The target is a lysozyme inhibitor LprI-like N-terminal domain-containing protein from Hyphomicrobiales.

Target sequence: MRRLLLSACLVVLAAGSAAQAQECDRSDDSQSMMTICAGADYQAADAKLNAAYQDLVGRNDDKSNKLLQTAQRAWITFRDAECAYTTADSEGGSIHPMEVSQCLTELTNERIKQLTSGANCQEGDVSCDSPNEDEGDDPQ

Starting nanobody, numbered sequentially along the chain: EVQLVESGGGLVQAGGSLRLSCAASGSTISTSFMGWYRQAPGKQRVVVASISSVGITFYSNSVKGRFTISRDNAKNTVYLQMNSLKPEDTAVYYCWLLDTDYDDYWGQGTQVTVSS

The predicted pose of the binder on its target:
Amino acid sequence: MRRLLLSACLVVLAAGSAAQAQECDRSDDSQSMMTICAGADYQAADAKLNAAYQDLVGRNDDKSNKLLQTAQRAWITFRDAECAYTTADSEGGSIHPMEVSQCLTELTNERIKQLTSGANCQEGDVSCDSPNEDEGDDPQ
Amino acid sequence: EVQLVESGGGLVQAGGSLRLSCAASGSTISTSFMGWYRQAPGKQRVVVASISSVGITFYSNSVKGRFTISRDNAKNTVYLQMNSLKPEDTAVYYCWLLDTDYDDYWGQGTQVTVSS
Repeated sequence: MRRLLLSACLVVLAAGSAAQAQECDRSDDSQSMMTICAGADYQAADAKLNAAYQDLVGRNDDKSNKLLQTAQRAWITFRDAECAYTTADSEGGSIHPMEVSQCLTELTNERIKQLTSGANCQEGDVSCDSPNEDEGDDPQ
Repeated sequence: EVQLVESGGGLVQAGGSLRLSCAASGSTISTSFMGWYRQAPGKQRVVVASISSVGITFYSNSVKGRFTISRDNAKNTVYLQMNSLKPEDTAVYYCWLLDTDYDDYWGQGTQVTVSS
């Protein structure tokens, strides 16, 4: 029964090629669309984090990559616990998934900054002259 | 237990092509960050290409334009199409998978040898 629902799920497959349901329309202020858009924002932030992490792995030696992995796993634990704490008031409510996604996105964006800013500073003292002059983004 | 099995390596002349395959079990690749590393004798493993769960790709500068990573979620398999091969592409190629908890998993490797 469950496999038939998953595989032949007319609700999921036929109508649900609902690629349309995955498309975020930011002009739609319904709660369901805001949840879809928050999920899309998190997926985009997560993808950028993964790219930043992979760039570091490609540039680091094995010792540094083991330390990076340890730090990243600790960060995942923190992220999940922090977002559980900060969204606890909405648990069980219809806005909860949106609030969790927004929290995850915020923390993920901060982690991206940490990984990209530090990666441009090398040996020696930093007031790095690399493209990220202390804050990560320079063009501003 | 996550297991990754590479195949498709071998000996090829410079300018030729190979397609590597990596079949995963114990984890669903549709939610995973996957890729290929290579290791020449006496060198560190280095990234060649990767693909995120949402299809964002990365290529090292040495392979851009020549190699293409792709995946087939139905077969739980990731591929590396390698075109215009050069002798410096000679290495053991490793599939890797990074799960959502940032645990990594590695295949046993497949040898690619590019002769001039």

All structures and binding effects described here are computed, and none has been measured.

The first trial combines D101F and D103Y in the binder's CDR3. D101 only grazes target R73 and I76, while D103 forms a salt bridge with R73. Swapping in the pair is predicted to leave binding about the same, so the starting design remains the incumbent. F101 packs against I76 and Y103 against R73, and this packing may offset the lost charge pair.

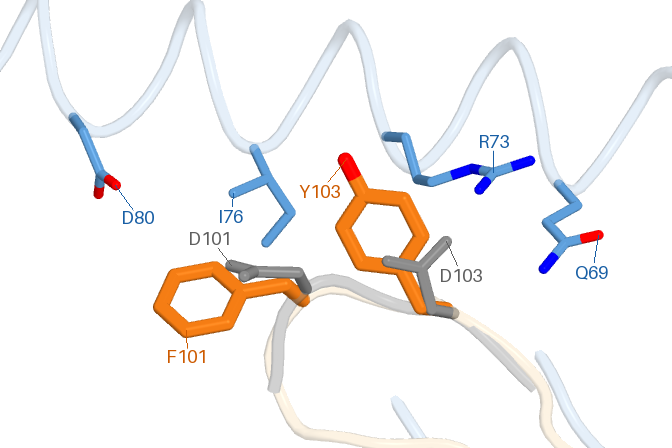
D101F and D103Y near target R73 and I76, with old side chains gray, new ones orange and target residues blue. These views use one predicted model apiece and draw its polar contacts as dashes; the description keeps to bonds found in a majority of the models.

Trial 2 pairs F33P in CDR1 with S50I in CDR2. F33 rests against target N50 and Q54, and S50 lies at the edge of contact with Q54. As a variant of the incumbent, this is a weaker predicted binder and is discarded. It has no reliable pose. Proline may distort the backbone or isoleucine may crowd Q54, but the effects cannot be separated.

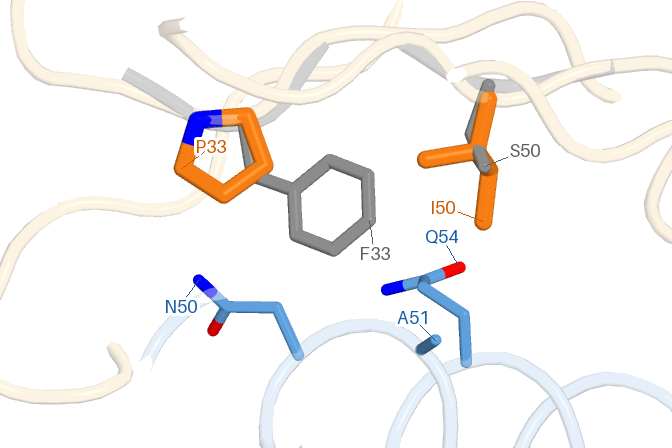
F33P and S50I overlaid on the incumbent's pose, near target N50, A51 and Q54.

Trial 3 combines F33P with Y102F. Y102, in CDR3, hydrogen-bonds to target N50, packs against Y53, Q72 and I76, and makes a backbone hydrogen bond to Q69. The variant is predicted to engage the target less strongly and is dropped. Its placement is uncertain. Phenylalanine lacks the hydroxyl that presumably bonds to N50, although the proline alone could explain the loss.

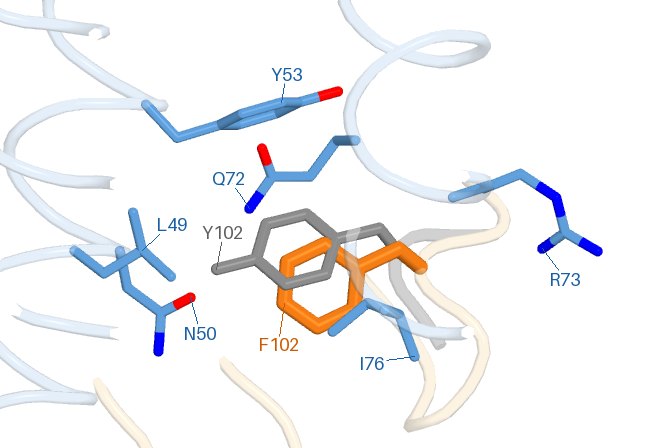
Y102F overlaid on the incumbent's pose, near target N50, Y53, Q72 and I76.

Trial 4 makes the single substitution Y102N, replacing the ring that lies against target Y53, Q72 and I76. The variant shows poorer predicted binding, and the incumbent stays. No dependable pose emerges. Asparagine can form hydrogen bonds but is probably too short to reproduce tyrosine's reach and packing.

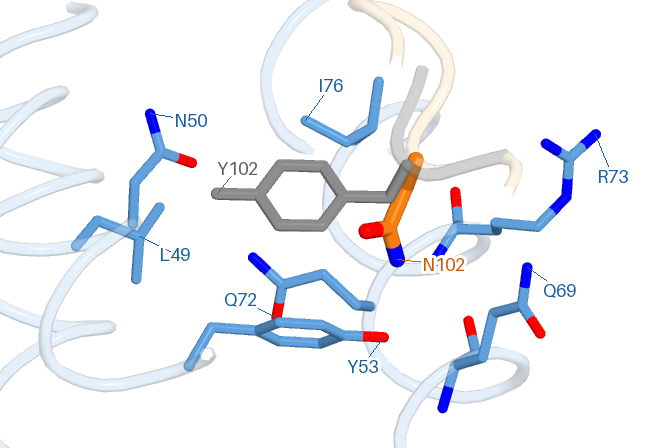
Y102N overlaid on the incumbent's pose, near target N50, Y53, Q69 and Q72.

Trial 5 tests Y102T, exchanging the tyrosine bonded to target N50 for a smaller hydroxyl-bearing residue. It underperforms the incumbent in the prediction and is set aside. The binding geometry is unresolved, but a hydroxyl so near the backbone seems unlikely to stand in for one at the tip of a ring.

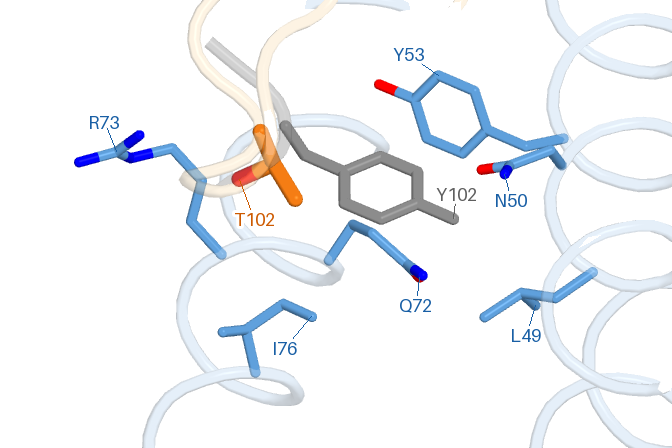
Y102T overlaid on the incumbent's pose, near target N50, Y53 and I76.

Trial 6 combines Y102T with D101E, which lengthens the acidic side chain brushing target R73 and I76. Introduced into the incumbent, the pair produces a predicted loss in binding and is not kept. The complex cannot be modelled with confidence. Whatever glutamate contributes, it does not appear to make up for the missing tyrosine.

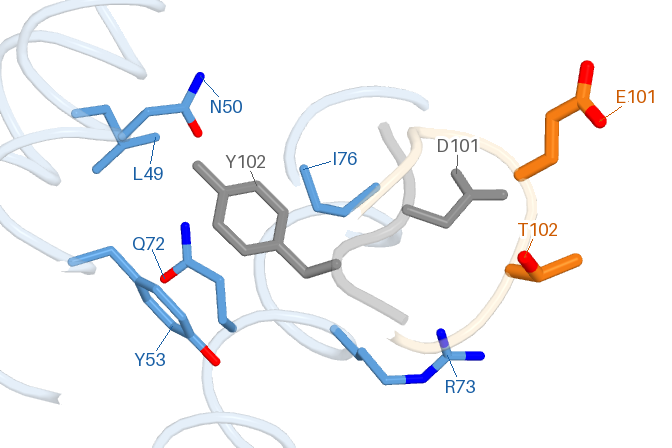
Y102T and D101E overlaid on the incumbent's pose, near target Y53, R73 and I76.

Trial 7 places a small, branched hydrocarbon at the site facing target Y53, Q72 and I76, through Y102V. Swapping it in is expected to weaken binding, so tyrosine stays. The variant has no well-defined pose. Valine probably covers too little of this surface, and its side chain cannot bond to N50.

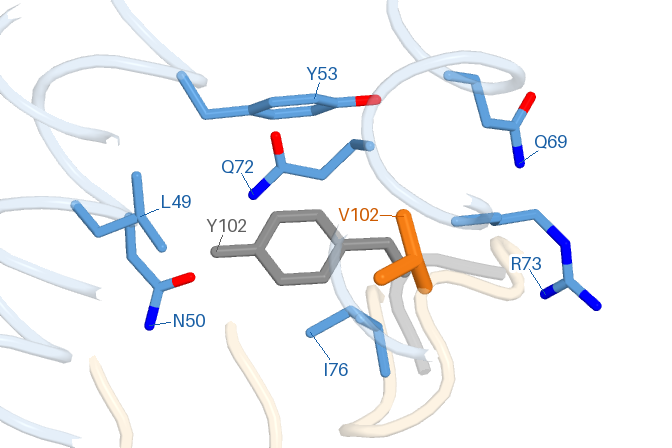
Y102V overlaid on the incumbent's pose, near target N50, Y53, Q72 and I76.

Trial 8, Y102L, presents a larger aliphatic side chain to the same target residues. This variant is a weaker predicted binder than the incumbent and is discarded. Its pose is also uncertain. Hydrophobic bulk alone seems insufficient, which suggests that the site favors a flat ring, a polar tip or both.

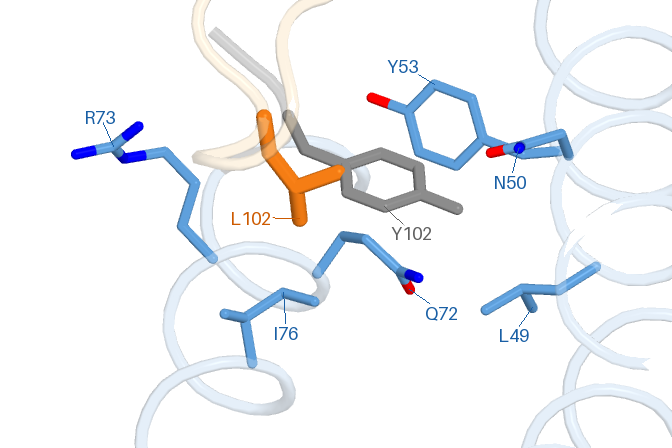
Y102L overlaid on the incumbent's pose, near target N50, Y53, Q72 and I76.

Trial 9 moves to CDR2 with V54L, where the binder's valine makes only glancing contact with target A47. The variant is modelled to engage the target less strongly and is dropped. No trustworthy pose is obtained, and so marginal an original contact does not explain the loss.

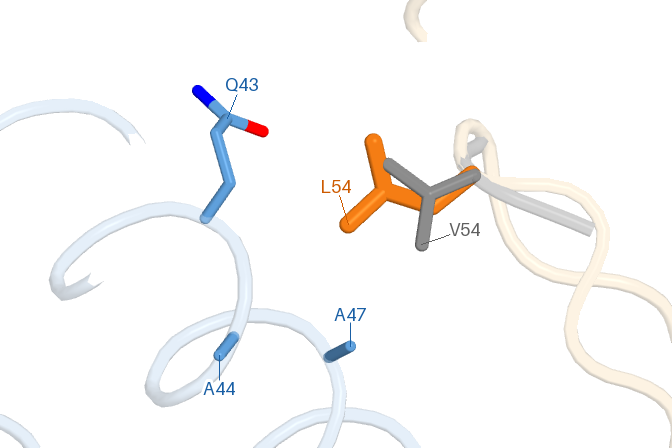
V54L overlaid on the incumbent's pose, near target Q43, A44 and A47.

Trial 10 pairs I56Y in CDR2 with Y102G. I56 has no persistent contact with the target, whereas Y102 spans N50, Y53, Q69, Q72 and I76. The variant shows poorer predicted binding, leaving the incumbent in place. It cannot be positioned reliably. Removing the side chain at 102 is a plausible cause given the earlier substitutions there, and the effect of I56Y is unknown.

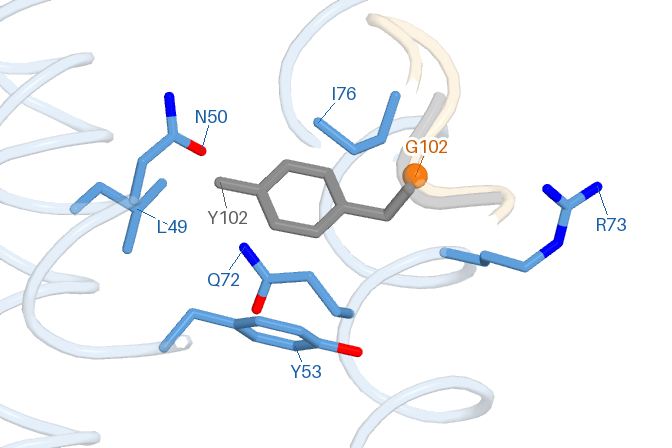
Y102G overlaid on the incumbent's pose, near target N50, Y53, Q72 and I76.

Trial 11 tests F33V, shrinking the CDR1 residue that lies against target N50 and Q54. It outperforms the starting design in the prediction and becomes the incumbent. V33 touches the same two residues, so the contacts do not explain the gain. In this pose, an aromatic ring appears unnecessary at 33.

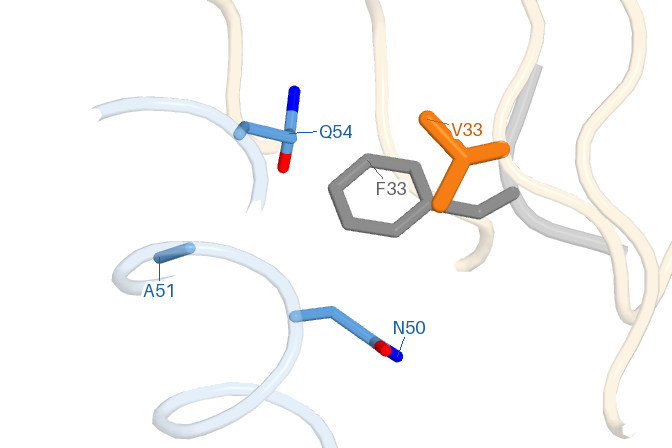
F33V near target N50, A51 and Q54.

Trial 12 combines the reversion V33F with D104S in CDR3. V33 packs against target N50 and Q54, and D104 hydrogen-bonds to Q69. Introduced into the incumbent, the pair produces a large predicted gain in binding, and both substitutions are carried forward. The binder adopts a different pose, in which F33 lies against target A47, N50 and A51 and S104 makes no lasting contact.

This design differs from the start only by D104S, so its large predicted advantage over the start belongs to that substitution. Serine's own contacts do not account for it. Removing the aspartate's charge, or its tether to Q69, may let the binder settle into a better fit.

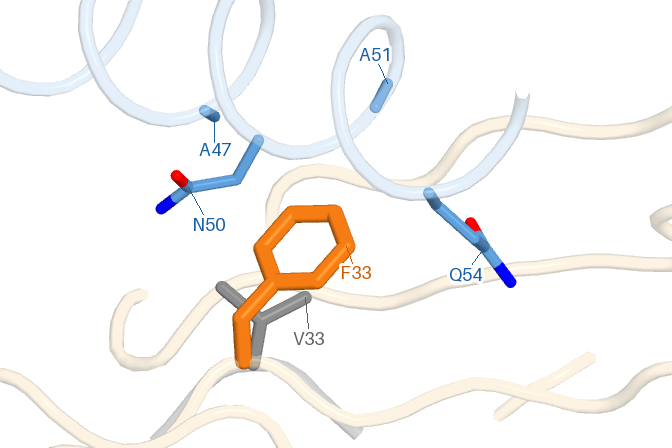
V33F near target A47, N50, A51 and Q54, with the old binder overlaid on the new pose.

Trial 13 tests I56N in CDR2, where isoleucine now packs against target A44 and A47. Swapping in asparagine is expected to leave an about equally good binder, and the incumbent is retained. N56 keeps the contact with A47 but loses A44, suggesting that this hydrophobic contact contributes little.

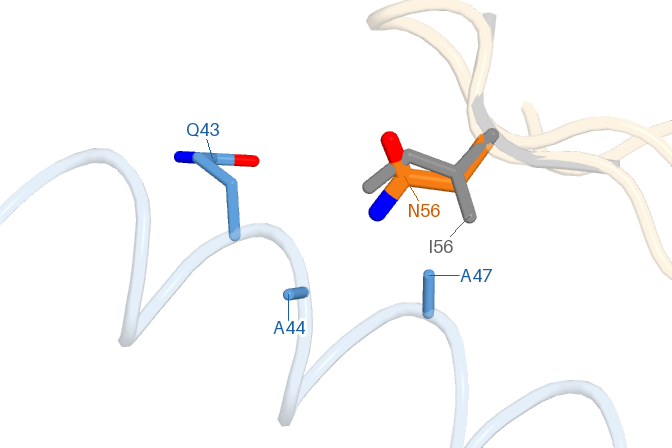
I56N near target Q43, A44 and A47.

Trial 14 combines F58H and Y59R in CDR2. F58 lies against target A47, K48 and A51, while Y59 has no consistent contact. As a variant of the incumbent, this is predicted to bind about as well and is not adopted. The pose shifts, and H58 keeps A47 and A51 but loses K48. R59 forms a hydrogen bond with target G136, backbone to backbone, so the bond does not use arginine's charge. Binder I56 gains contact with target Q43, and binder S52 loses A47. These gains and losses may roughly cancel.

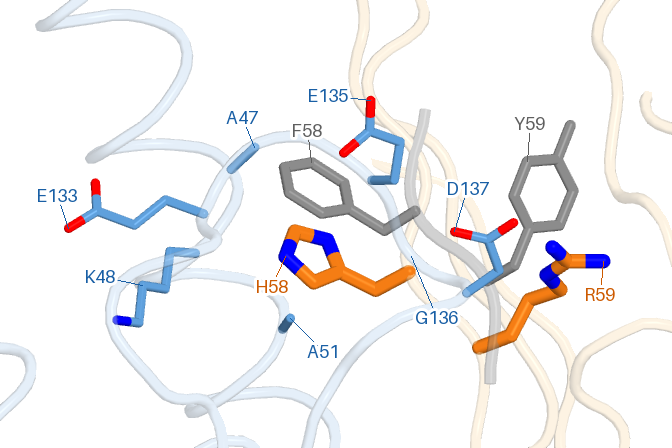
F58H and Y59R near target A47, K48, A51 and G136.

Trial 15 pairs S52L with F58N in CDR2. S52 sits against target A47, and F58 covers A47, K48 and A51. The variant is predicted to engage the target far less strongly than the incumbent and is discarded. No reliable pose is found. Leucine may crowd the helix at A47, or asparagine may give up useful ring packing, but neither is tested alone.

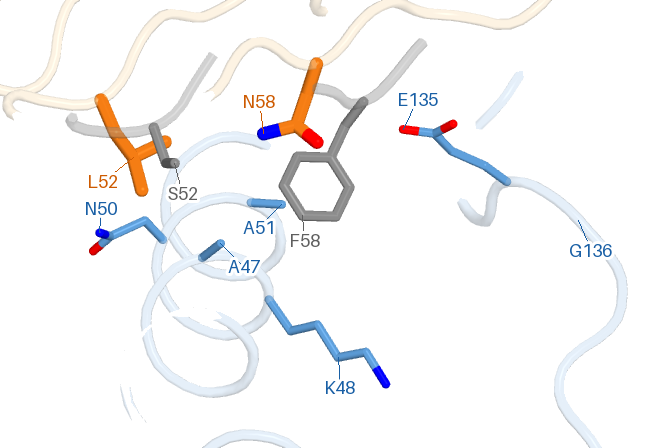
F58N and S52L overlaid on the incumbent's pose, near target A47, K48 and A51.

The best design overall is that of trial 12, the starting nanobody with D104S, whose interface is predicted with confidence.

Final sequence: EVQLVESGGGLVQAGGSLRLSCAASGSTISTSFMGWYRQAPGKQRVVVASISSVGITFYSNSVKGRFTISRDNAKNTVYLQMNSLKPEDTAVYYCWLLDTDYDSYWGQGTQVTVSS

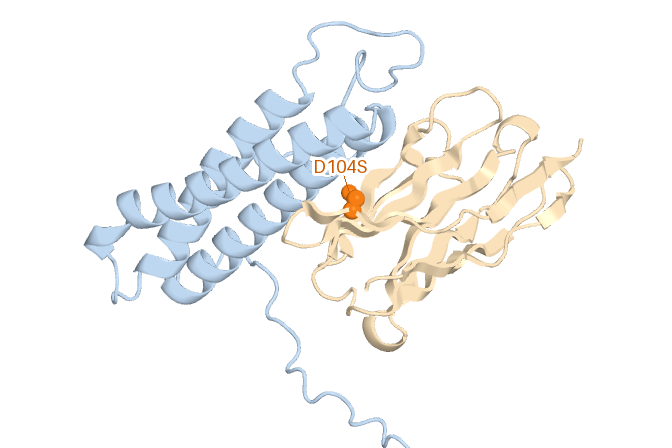
The final complex, with the target pale blue, the binder pale orange and the side chain that differs from the start shown as orange spheres.

The predictions favor a binder that covers the target's helical surface from Q43 to G58 and from Q69 to I76. Tyrosine at binder position 102 is central, hydrogen-bonding to target N50, Q72 and, through the backbone, Q69, while packing against Y53 and I76. Binder D103 pairs with target R73 and bonds to Q69, although its replacement alongside D101F is tolerated in the starting design. Serine is favored over aspartate at 104.

In the final pose, the binder's F33 and F58 rings cover target A47 and A51, and W96 and L98 supply hydrophobic packing against Y53. The framework also takes part: binder Y37 and R45 bond to the backbone of target Q54 and V57, respectively, and V47 and W106 add packing. Binder S50 in CDR2 provides another hydrogen bond to Q54. Position 56 accepts asparagine, and 58 accepts histidine when accompanied by Y59R.

The predictions argue against small or aliphatic residues at 102 and against combining S52L with F58N. In the starting design they also disfavor V54L and both combinations containing F33P.